Side-chain replacements in a minibinder against a Planctomycetota protein

The target is a polymerase nucleotidyl transferase domain-containing protein from Planctomycetota.

Target sequence: MGFDEVRQRILDNRQTIRQYGVKKIGFFGSVVRGQQRKDSDVDLLVFFDEGKLSFRSYMDLNFYLEDLLHVKVDLLTPEQISPYIMPYIQKEIRYENL

Starting binder sequence: DKEFERYLKKFARLAKKLFKRERKIIPDEDDLEESFEELAEYLKNLAEQFDFEHSDDLVEAIEEALEEFQ

Predicted complex (target, then binder):
């Protein structure tokens, strides 16, 4: 599944994703570079509305996205990205507001 | 119970991927150790918000992942 299809499936289901409390998504990693293998994970950076991030909402959203995309999803939040990692992600990340 | 096992497996896998990524990208060992500590603290705080009965298992998964890549 290439980037355009991943992006379109997320946008087509933005109402449901918003219900988890997510306002913005960033796409990065091999799928954005066109280097995904058949079983590659999809890397997503998600921005929760204030007060919406919890262990449960984080895990439930990750499972929902895996069901939606039919691949494993690595769901990151901004707090998980150190200053040492951020420059690498920023070079390729593509954002969508939901 | 089944729901928690799904969460635990997914969370453990996620923690390992996060630490693995940092080890791959951060070349300086002191910077890496600082970054590991901050990430582990964030993940433990998130896990401790879940359920007092189950948070110990989540914290253990974080420690195991950290130990693998430290």
């Amino acid at each position: 599944m290439g980037f355009d299809e991943v992006r379109q499936r997320i946008l087509d289901n933005r109402q449901t994703i918003r219900q988890y409390g997510v306002k913005k998504i960033g796409f990065f990693g091999s799928v954005v570079r066109g280097q995904q293998r058949k079983d590659s994970d999809v890397d997503l950076l998600v921005f929760f509305d204030e007060g919406k991030l919890s262990f449960r909402s984080y895990m439930d959203l990750n499972f929902y996205l895996e069901d939606l995309l039919h691949v494993k999803v690595d769901l990151l939040t901004p707090e998980q990205i150190s200053p040492y990692i951020m420059p690498y992600i920023q070079k390729e990340i593509r954002y969508e507001n939901l | 119970d089944k729901e928690f096992e799904r969460y635990l497996k997914k969370f453990a896998r996620l923690a390992k991927k996060l630490f693995k990524r940092e080890r791959k990208i951060i070349p300086d060992e002191d910077d890496l150790e600082e970054s590991f500590e901050e990430l582990a603290e964030y993940l433990k705080n998130l896990a401790e918000q879940f359920d007092f009965e189950h948070s110990d298992d989540l914290v253990e998964a974080i420690e195991e992942a950290l130990e693998e890549f430290q």

All structures and binding effects described here are computed predictions, untested in the laboratory.

1. With Ile25Leu and Asn45Arg, the binder is predicted to bind more tightly, and this mutant becomes the current lead. Leucine lies against the target's Ile85 and Tyr88, as isoleucine does, keeping a nonpolar side chain on a hydrophobic patch. Neither residue at position 45 makes lasting contact, so the contacts do not explain the gain.

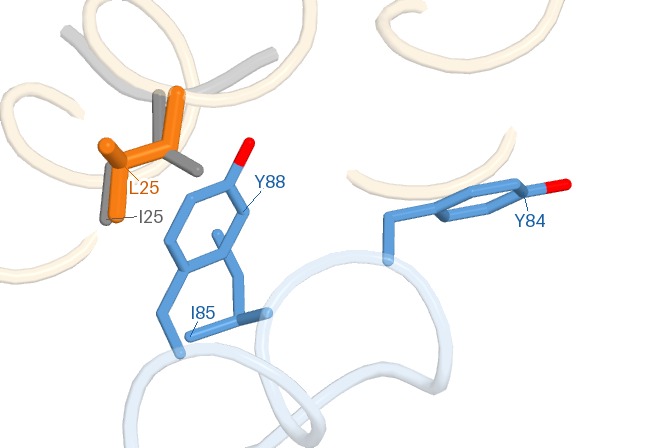
Ile25Leu beside target Tyr84, Ile85 and Tyr88, with the old side chain gray, the new one orange and the target's residues blue. Each close-up shows one of several predicted models, with close polar atoms joined by dashes; the text counts only contacts that most of the models share.

2. The Leu46Tyr mutant is predicted to bind much more weakly. Tyrosine keeps leucine's contacts with target Phe55 and Tyr58 but not Ser54. The binder's Leu18 and Leu39 both leave target Gln80, suggesting that the bulkier ring disturbs the fit of both interface helices.

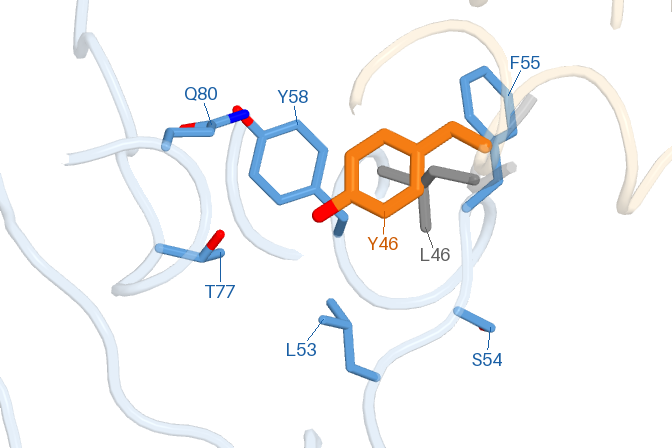
Leu46Tyr with target Leu53, Ser54, Phe55 and Tyr58.

3. Tyr42Thr leaves predicted binding about the same, and the current lead stands. Tyrosine hydrogen-bonds to target Thr77 and rests against Glu79 and Gln80; the shorter threonine reaches only Glu79. The lost contacts may be worth little, or may be offset by a new one between binder Leu46 and target Leu53.

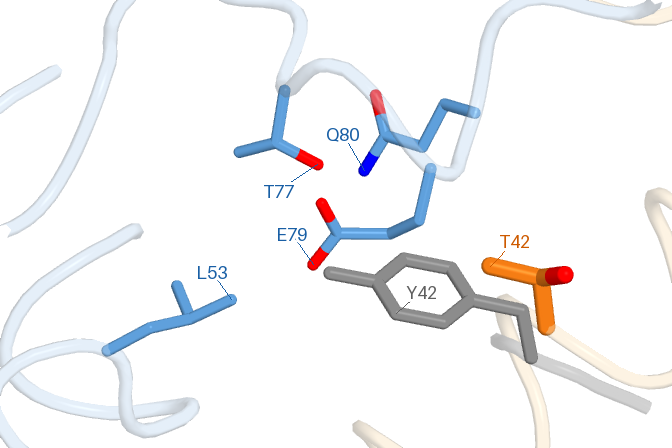
Tyr42Thr with target Thr77, Glu79 and Gln80.

4. Much weaker binding is predicted for Glu3Ala with Arg6Ile. Alanine gives up a salt bridge to target Arg56, though it also removes a negative charge near Asp60. Isoleucine, like arginine, meets target Phe63. The lost ion pair may matter, but so may putting a β-branched residue into the binder's first helix.

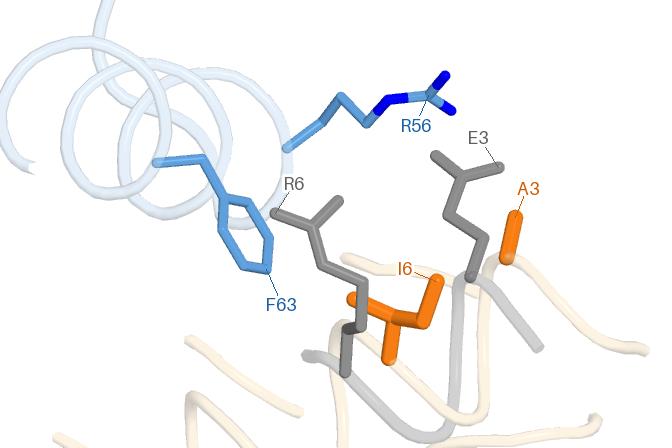
Glu3Ala and Arg6Ile with target Arg56 and Phe63.

5. Arg6Tyr and Arg21Ser together are predicted to bind far more weakly. Tyrosine preserves the contact with target Phe63, whereas serine loses arginine's salt bridge to Asp43 and only grazes Asp74. A short, neutral side chain seems poorly suited to this acidic patch, although the replacement at position 6 may share the cost.

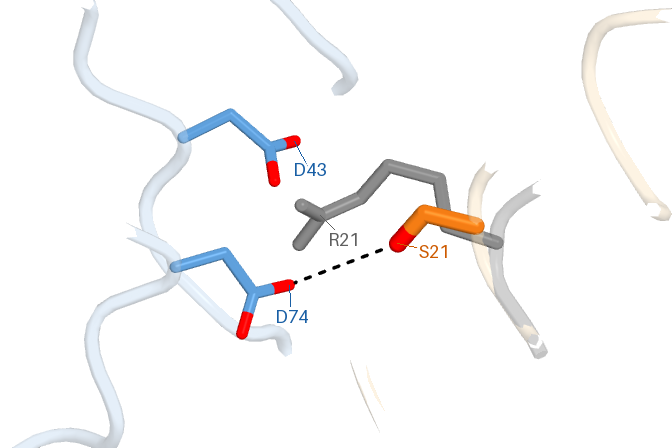
Arg21Ser with target Asp43 and Asp74, the old binder superposed on the new pose.

6. Lys10Gly is predicted to bind more tightly and becomes the current lead. Lysine lies along target Met59, Asn62 and Phe63, pairs with Glu66 and hydrogen-bonds to the Val73 backbone; glycine merely brushes Met59 and Phe63. The binder's Arg13 takes over both polar interactions, and its Tyr7 gains contact with target Arg56. Removing the lysine plausibly relieves crowding between neighboring positive side chains.

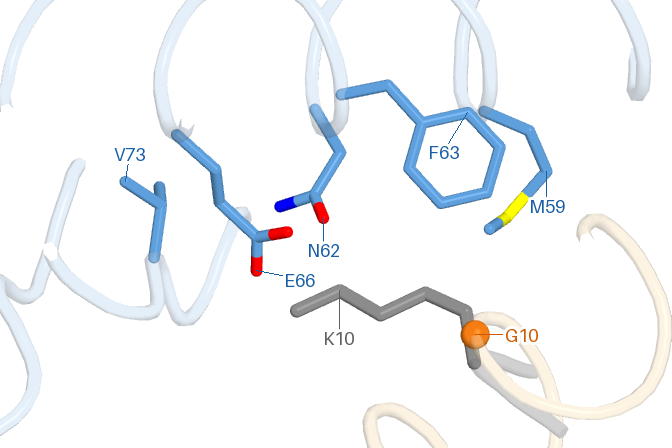
Lys10Gly with target Met59, Asn62, Phe63, Glu66 and Val73.

7. For Ser35Val with Ala47Tyr, the prediction is much weaker binding. Valine still touches target Tyr84 but lacks the hydroxyl that bonds to Ser82. Tyrosine meets target Phe55 more fully than alanine does. Elsewhere, binder Ile26 leaves target Ile85 and binder Leu18 leaves Leu76, so the added bulk may unsettle the nonpolar fit despite some new polar contacts.

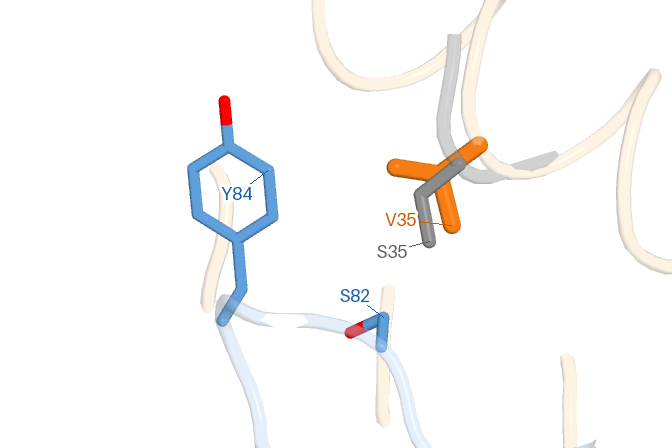
Ser35Val with target Ser82 and Tyr84.

8. The mutant carrying Leu18Ile and Ser35Asn is predicted to bind more weakly. Isoleucine retains leucine's contacts with target Leu76 and Gln80. Asparagine, although polar, does not reproduce serine's hydrogen bond to Ser82, and binder Ile26 again parts from target Ile85. Position 35 may need a small side chain, but neither replacement is tested alone.

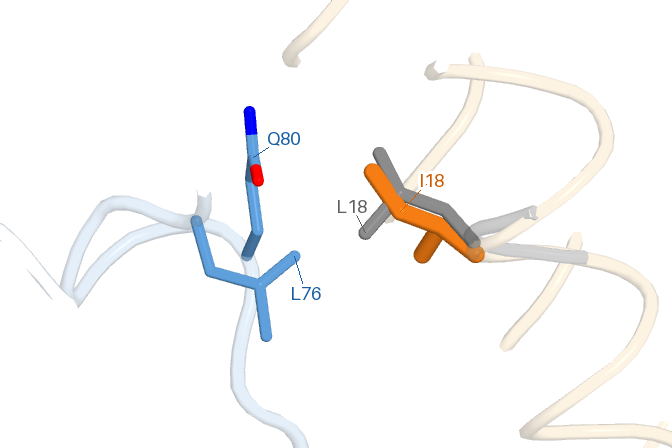
Leu18Ile with target Leu76 and Gln80.

9. Asp31Tyr with Leu43Thr is predicted to bind much more weakly. Tyr31 touches target Tyr84 without aspartate's hydrogen bond, and Thr43 loses leucine's faint contact with Gln80. The contacts of binder Ser35 with target Ser82 and binder Ile26 with target Ile85 also disappear, suggesting that this end of the interface loosens.

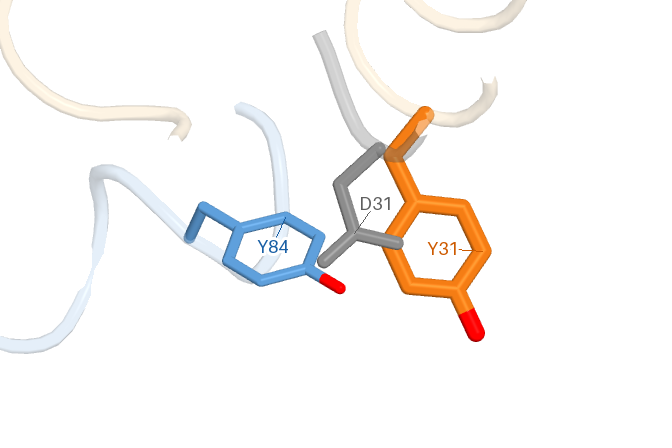
Asp31Tyr with target Tyr84.

10. Ala47Gln makes little difference to predicted binding and is not kept. Glutamine settles against target Phe55, which alanine hardly reaches, and binder Arg21 gains contact with target Leu76, while binder Tyr7 slips from target Arg56. Additional contact with Phe55 is apparently not enough for a net gain.

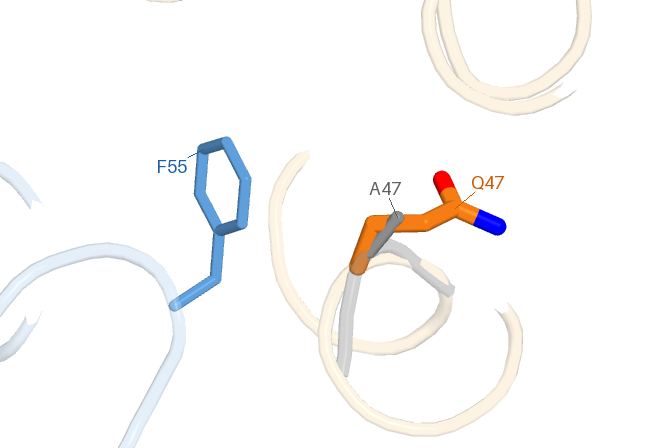
Ala47Gln with target Phe55.

11. With Arg13Asn and Ile26Tyr, the binder is predicted to bind far more weakly, and no reliable bound arrangement emerges. In the current lead, Arg13 pairs with target Asp41, Glu66 and Asp74, while Ile26 lies against Tyr84 and Ile85. Changing a charged site and a nonpolar site together may be too disruptive, but the new contacts cannot be read.

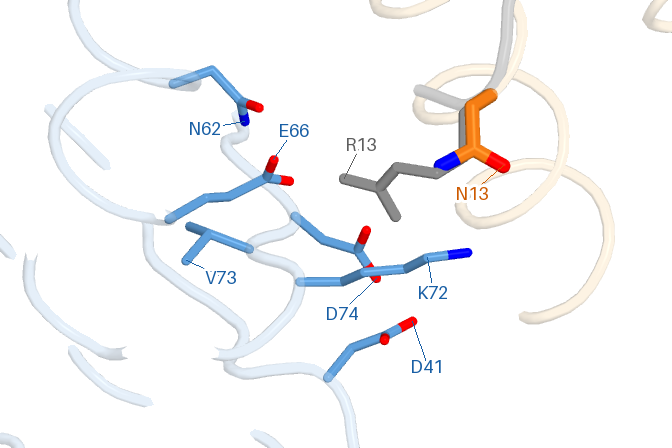
Arg13Asn with target Asp41, Glu66, Lys72, Val73 and Asp74.

12. Leu39Ile with Leu46Gly is also predicted to bind much more weakly, again without a dependable model of the complex. In the current lead, Leu39 meets target Gln80, and Leu46 covers Ser54 and Phe55. Glycine removes that nonpolar surface and may destabilize the second helix, though the isoleucine could contribute too.

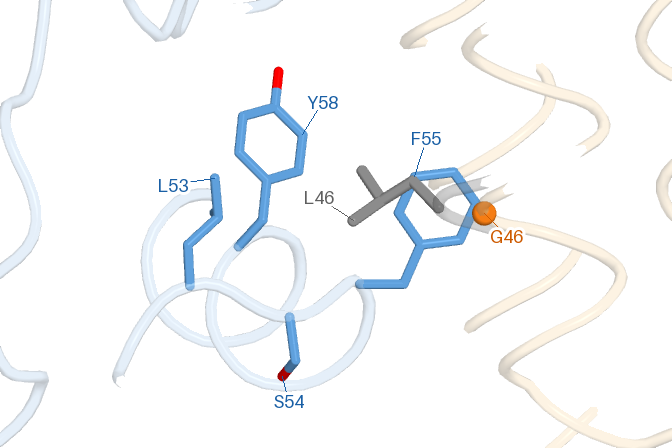
Leu46Gly with target Leu53, Ser54, Phe55 and Tyr58.

13. Weaker binding is predicted when Phe50Arg accompanies Leu58Phe. Both positions stay in contact with target Phe55, but the new arginine in the binder's loop brings a positive charge close to target Arg56. Repulsion is a reasonable explanation, with crowding by the larger Phe58 another possibility.

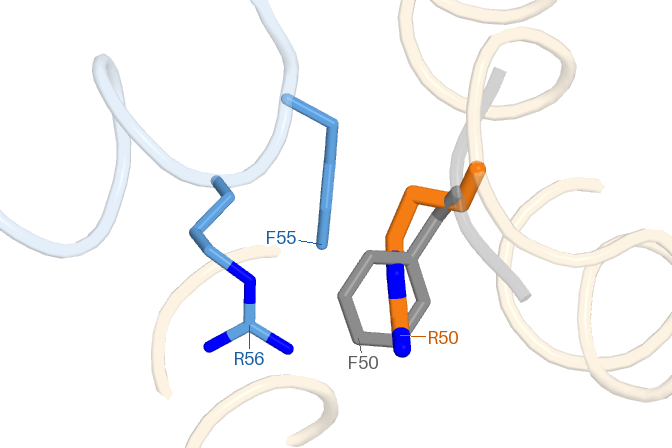
Phe50Arg with target Phe55 and Arg56.

14. The Arg21Asn and Leu46Tyr mutant is predicted to bind far more weakly. Asparagine only skims target Asp43 and Ile85, losing arginine's salt bridge to the former. Tyr46 meets target Leu53 instead of Ser54 and Phe55. Because Leu46Tyr alone is very costly in an earlier lead, this result says little about position 21 itself.

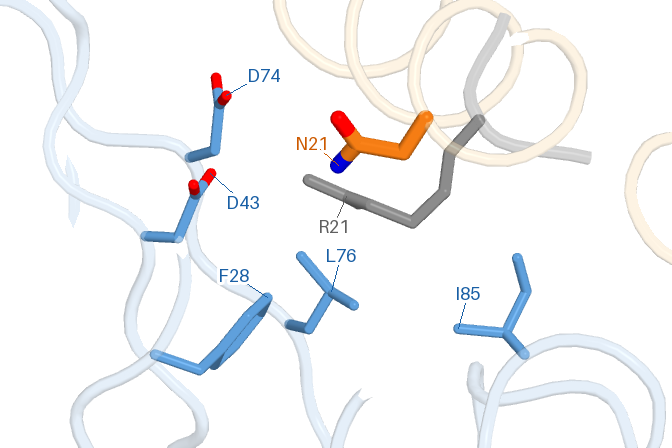
Arg21Asn with target Asp43, Asp74, Leu76 and Ile85.

15. Predicted binding is essentially unchanged by Glu22Tyr, which is not carried forward. Glutamate scarcely reaches target Ser82 and Ile85, whereas tyrosine rests on both and hydrogen-bonds to the backbone of Gln80 and Ser82. Binder Ser35 loses its own bond to Ser82, so the new interactions may largely substitute for an existing one.

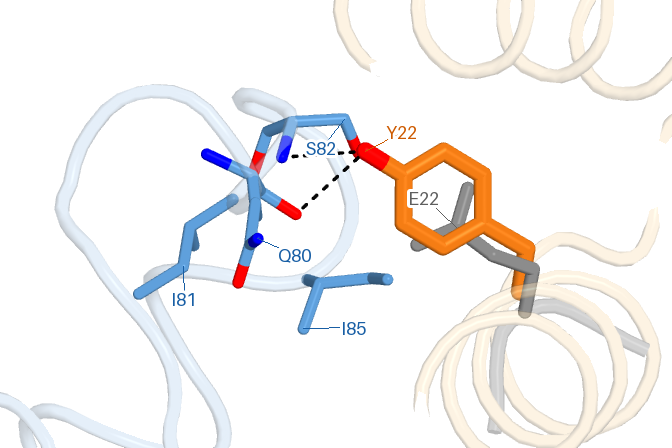
Ser82, Gln80, Ile81 and Ile85 of the target around Glu22Tyr.

16. Asp31Asn with Glu34Asp is predicted to bind about as tightly as the current lead, which remains in place. Asparagine keeps both the contact and the hydrogen bond with target Tyr84, and either acid at position 34 touches that ring only lightly. Position 31 seems to need a compact hydrogen-bonding group more than a charge.

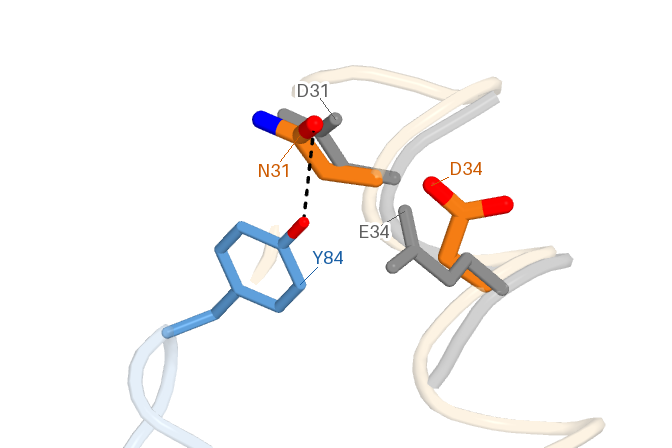
Asp31Asn and Glu34Asp with target Tyr84.

17. Combining Arg13Gln and Leu43Gln brings no clear change in predicted binding, and neither is retained. Gln13 loses arginine's salt bridges and backbone bond, but also its unfavorable proximity to the charge of target Lys72. Gln43 hydrogen-bonds to target Gln80, and binder Arg21 picks up Asp74. These gains may compensate; at least in this setting, Arg13 is dispensable.

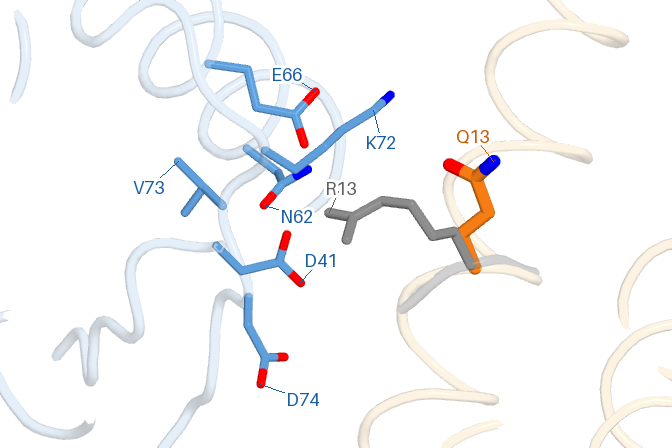
Arg13Gln with target Asp41, Glu66, Lys72, Val73 and Asp74.

18. Leu18Asp with Phe50Glu is predicted to bind more tightly, and the mutant becomes the current lead. Asp18 trades leucine's packing against target Leu76 and Gln80 for a hydrogen bond to Gln80, while binder Arg21 moves against Leu76. Glu50 keeps contact with target Phe55 and forms a salt bridge to Arg56, which binder Glu3 relinquishes. Binder Gln49 also bonds to the Phe55 backbone. Better polar matching is a plausible cause, but the credit belongs to the pair.

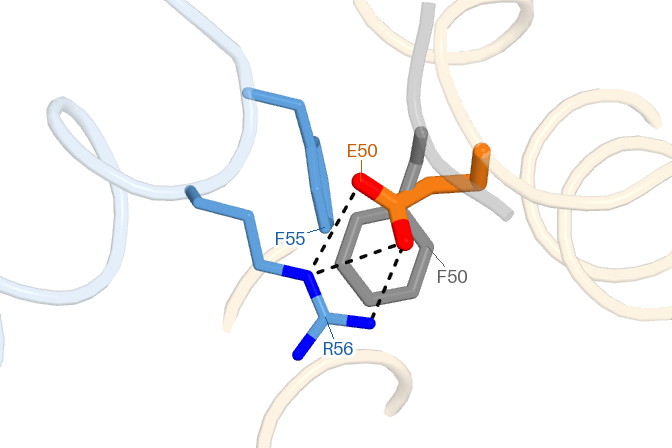
Phe50Glu with target Phe55 and Arg56.

19. Arg13Phe with Glu50Arg is predicted to bind much more weakly. Phenylalanine cannot pair with the target's acids and only brushes Lys72, while Arg50 turns attraction to target Arg56 into likely repulsion. Binder Lys17 also loses its salt bridge to target Asp74. Poorer charge matching at both sites probably outweighs the return of binder Glu3 to Arg56.

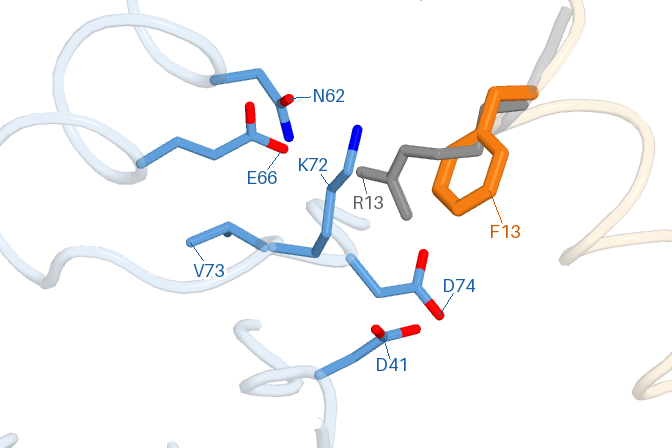
Arg13Phe with target Asp41, Glu66, Lys72, Val73 and Asp74.

The best design overall is mutant 18, which carries Lys10Gly, Leu18Asp, Ile25Leu, Asn45Arg and Phe50Glu. It is predicted to bind far more tightly than the starting binder, with a confidently modelled interface.

Final binder sequence: DKEFERYLKGFARLAKKDFKRERKLIPDEDDLEESFEELAEYLKRLAEQEDFEHSDDLVEAIEEALEEFQ

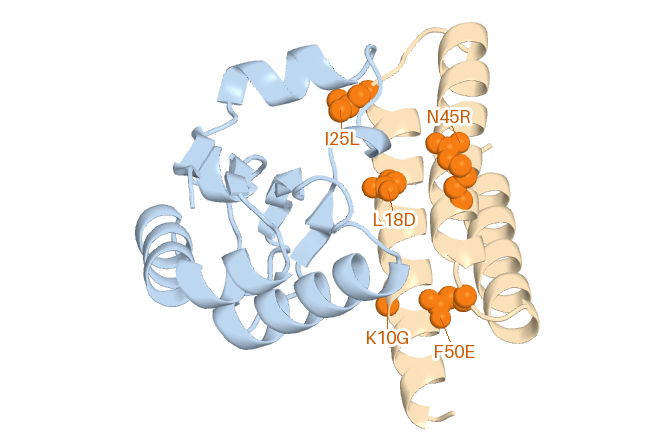
The final complex, with the target pale blue, the binder pale orange and the side chains that differ from the start as orange spheres.

For this target, the predictions favor a nonpolar center with matched charges around it. Binder Tyr7, Phe11, Leu14 and Leu58 cover the surface formed by target Phe55, Tyr58, Met59 and Phe63, although none is varied alone. Beside them, position 46 is best left as leucine, with tyrosine clearly disfavored, and position 10 does better as glycine than as lysine. Aliphatic side chains at binder positions 25 and 26 meet target Tyr84, Ile85 and Tyr88.

The target's Asp41, Asp43, Glu66 and Asp74 are served by long, positive side chains at binder positions 13, 17 and 21, though glutamine at 13 is tolerated alongside Gln43. Near target Arg56, the predictions favor glutamate at binder position 50, together with Asp18 facing target Gln80. Compact hydrogen-bonding residues at binder positions 31 and 35 suit target Tyr84 and Ser82.

Changes to avoid, on the evidence of paired replacements, are arginine at binder position 50, glycine at 46, short side chains at 21, loss of Arg6, and greater bulk at 26, 31 or 35. Extra contact from positions 22 and 47 brings no predicted benefit by itself.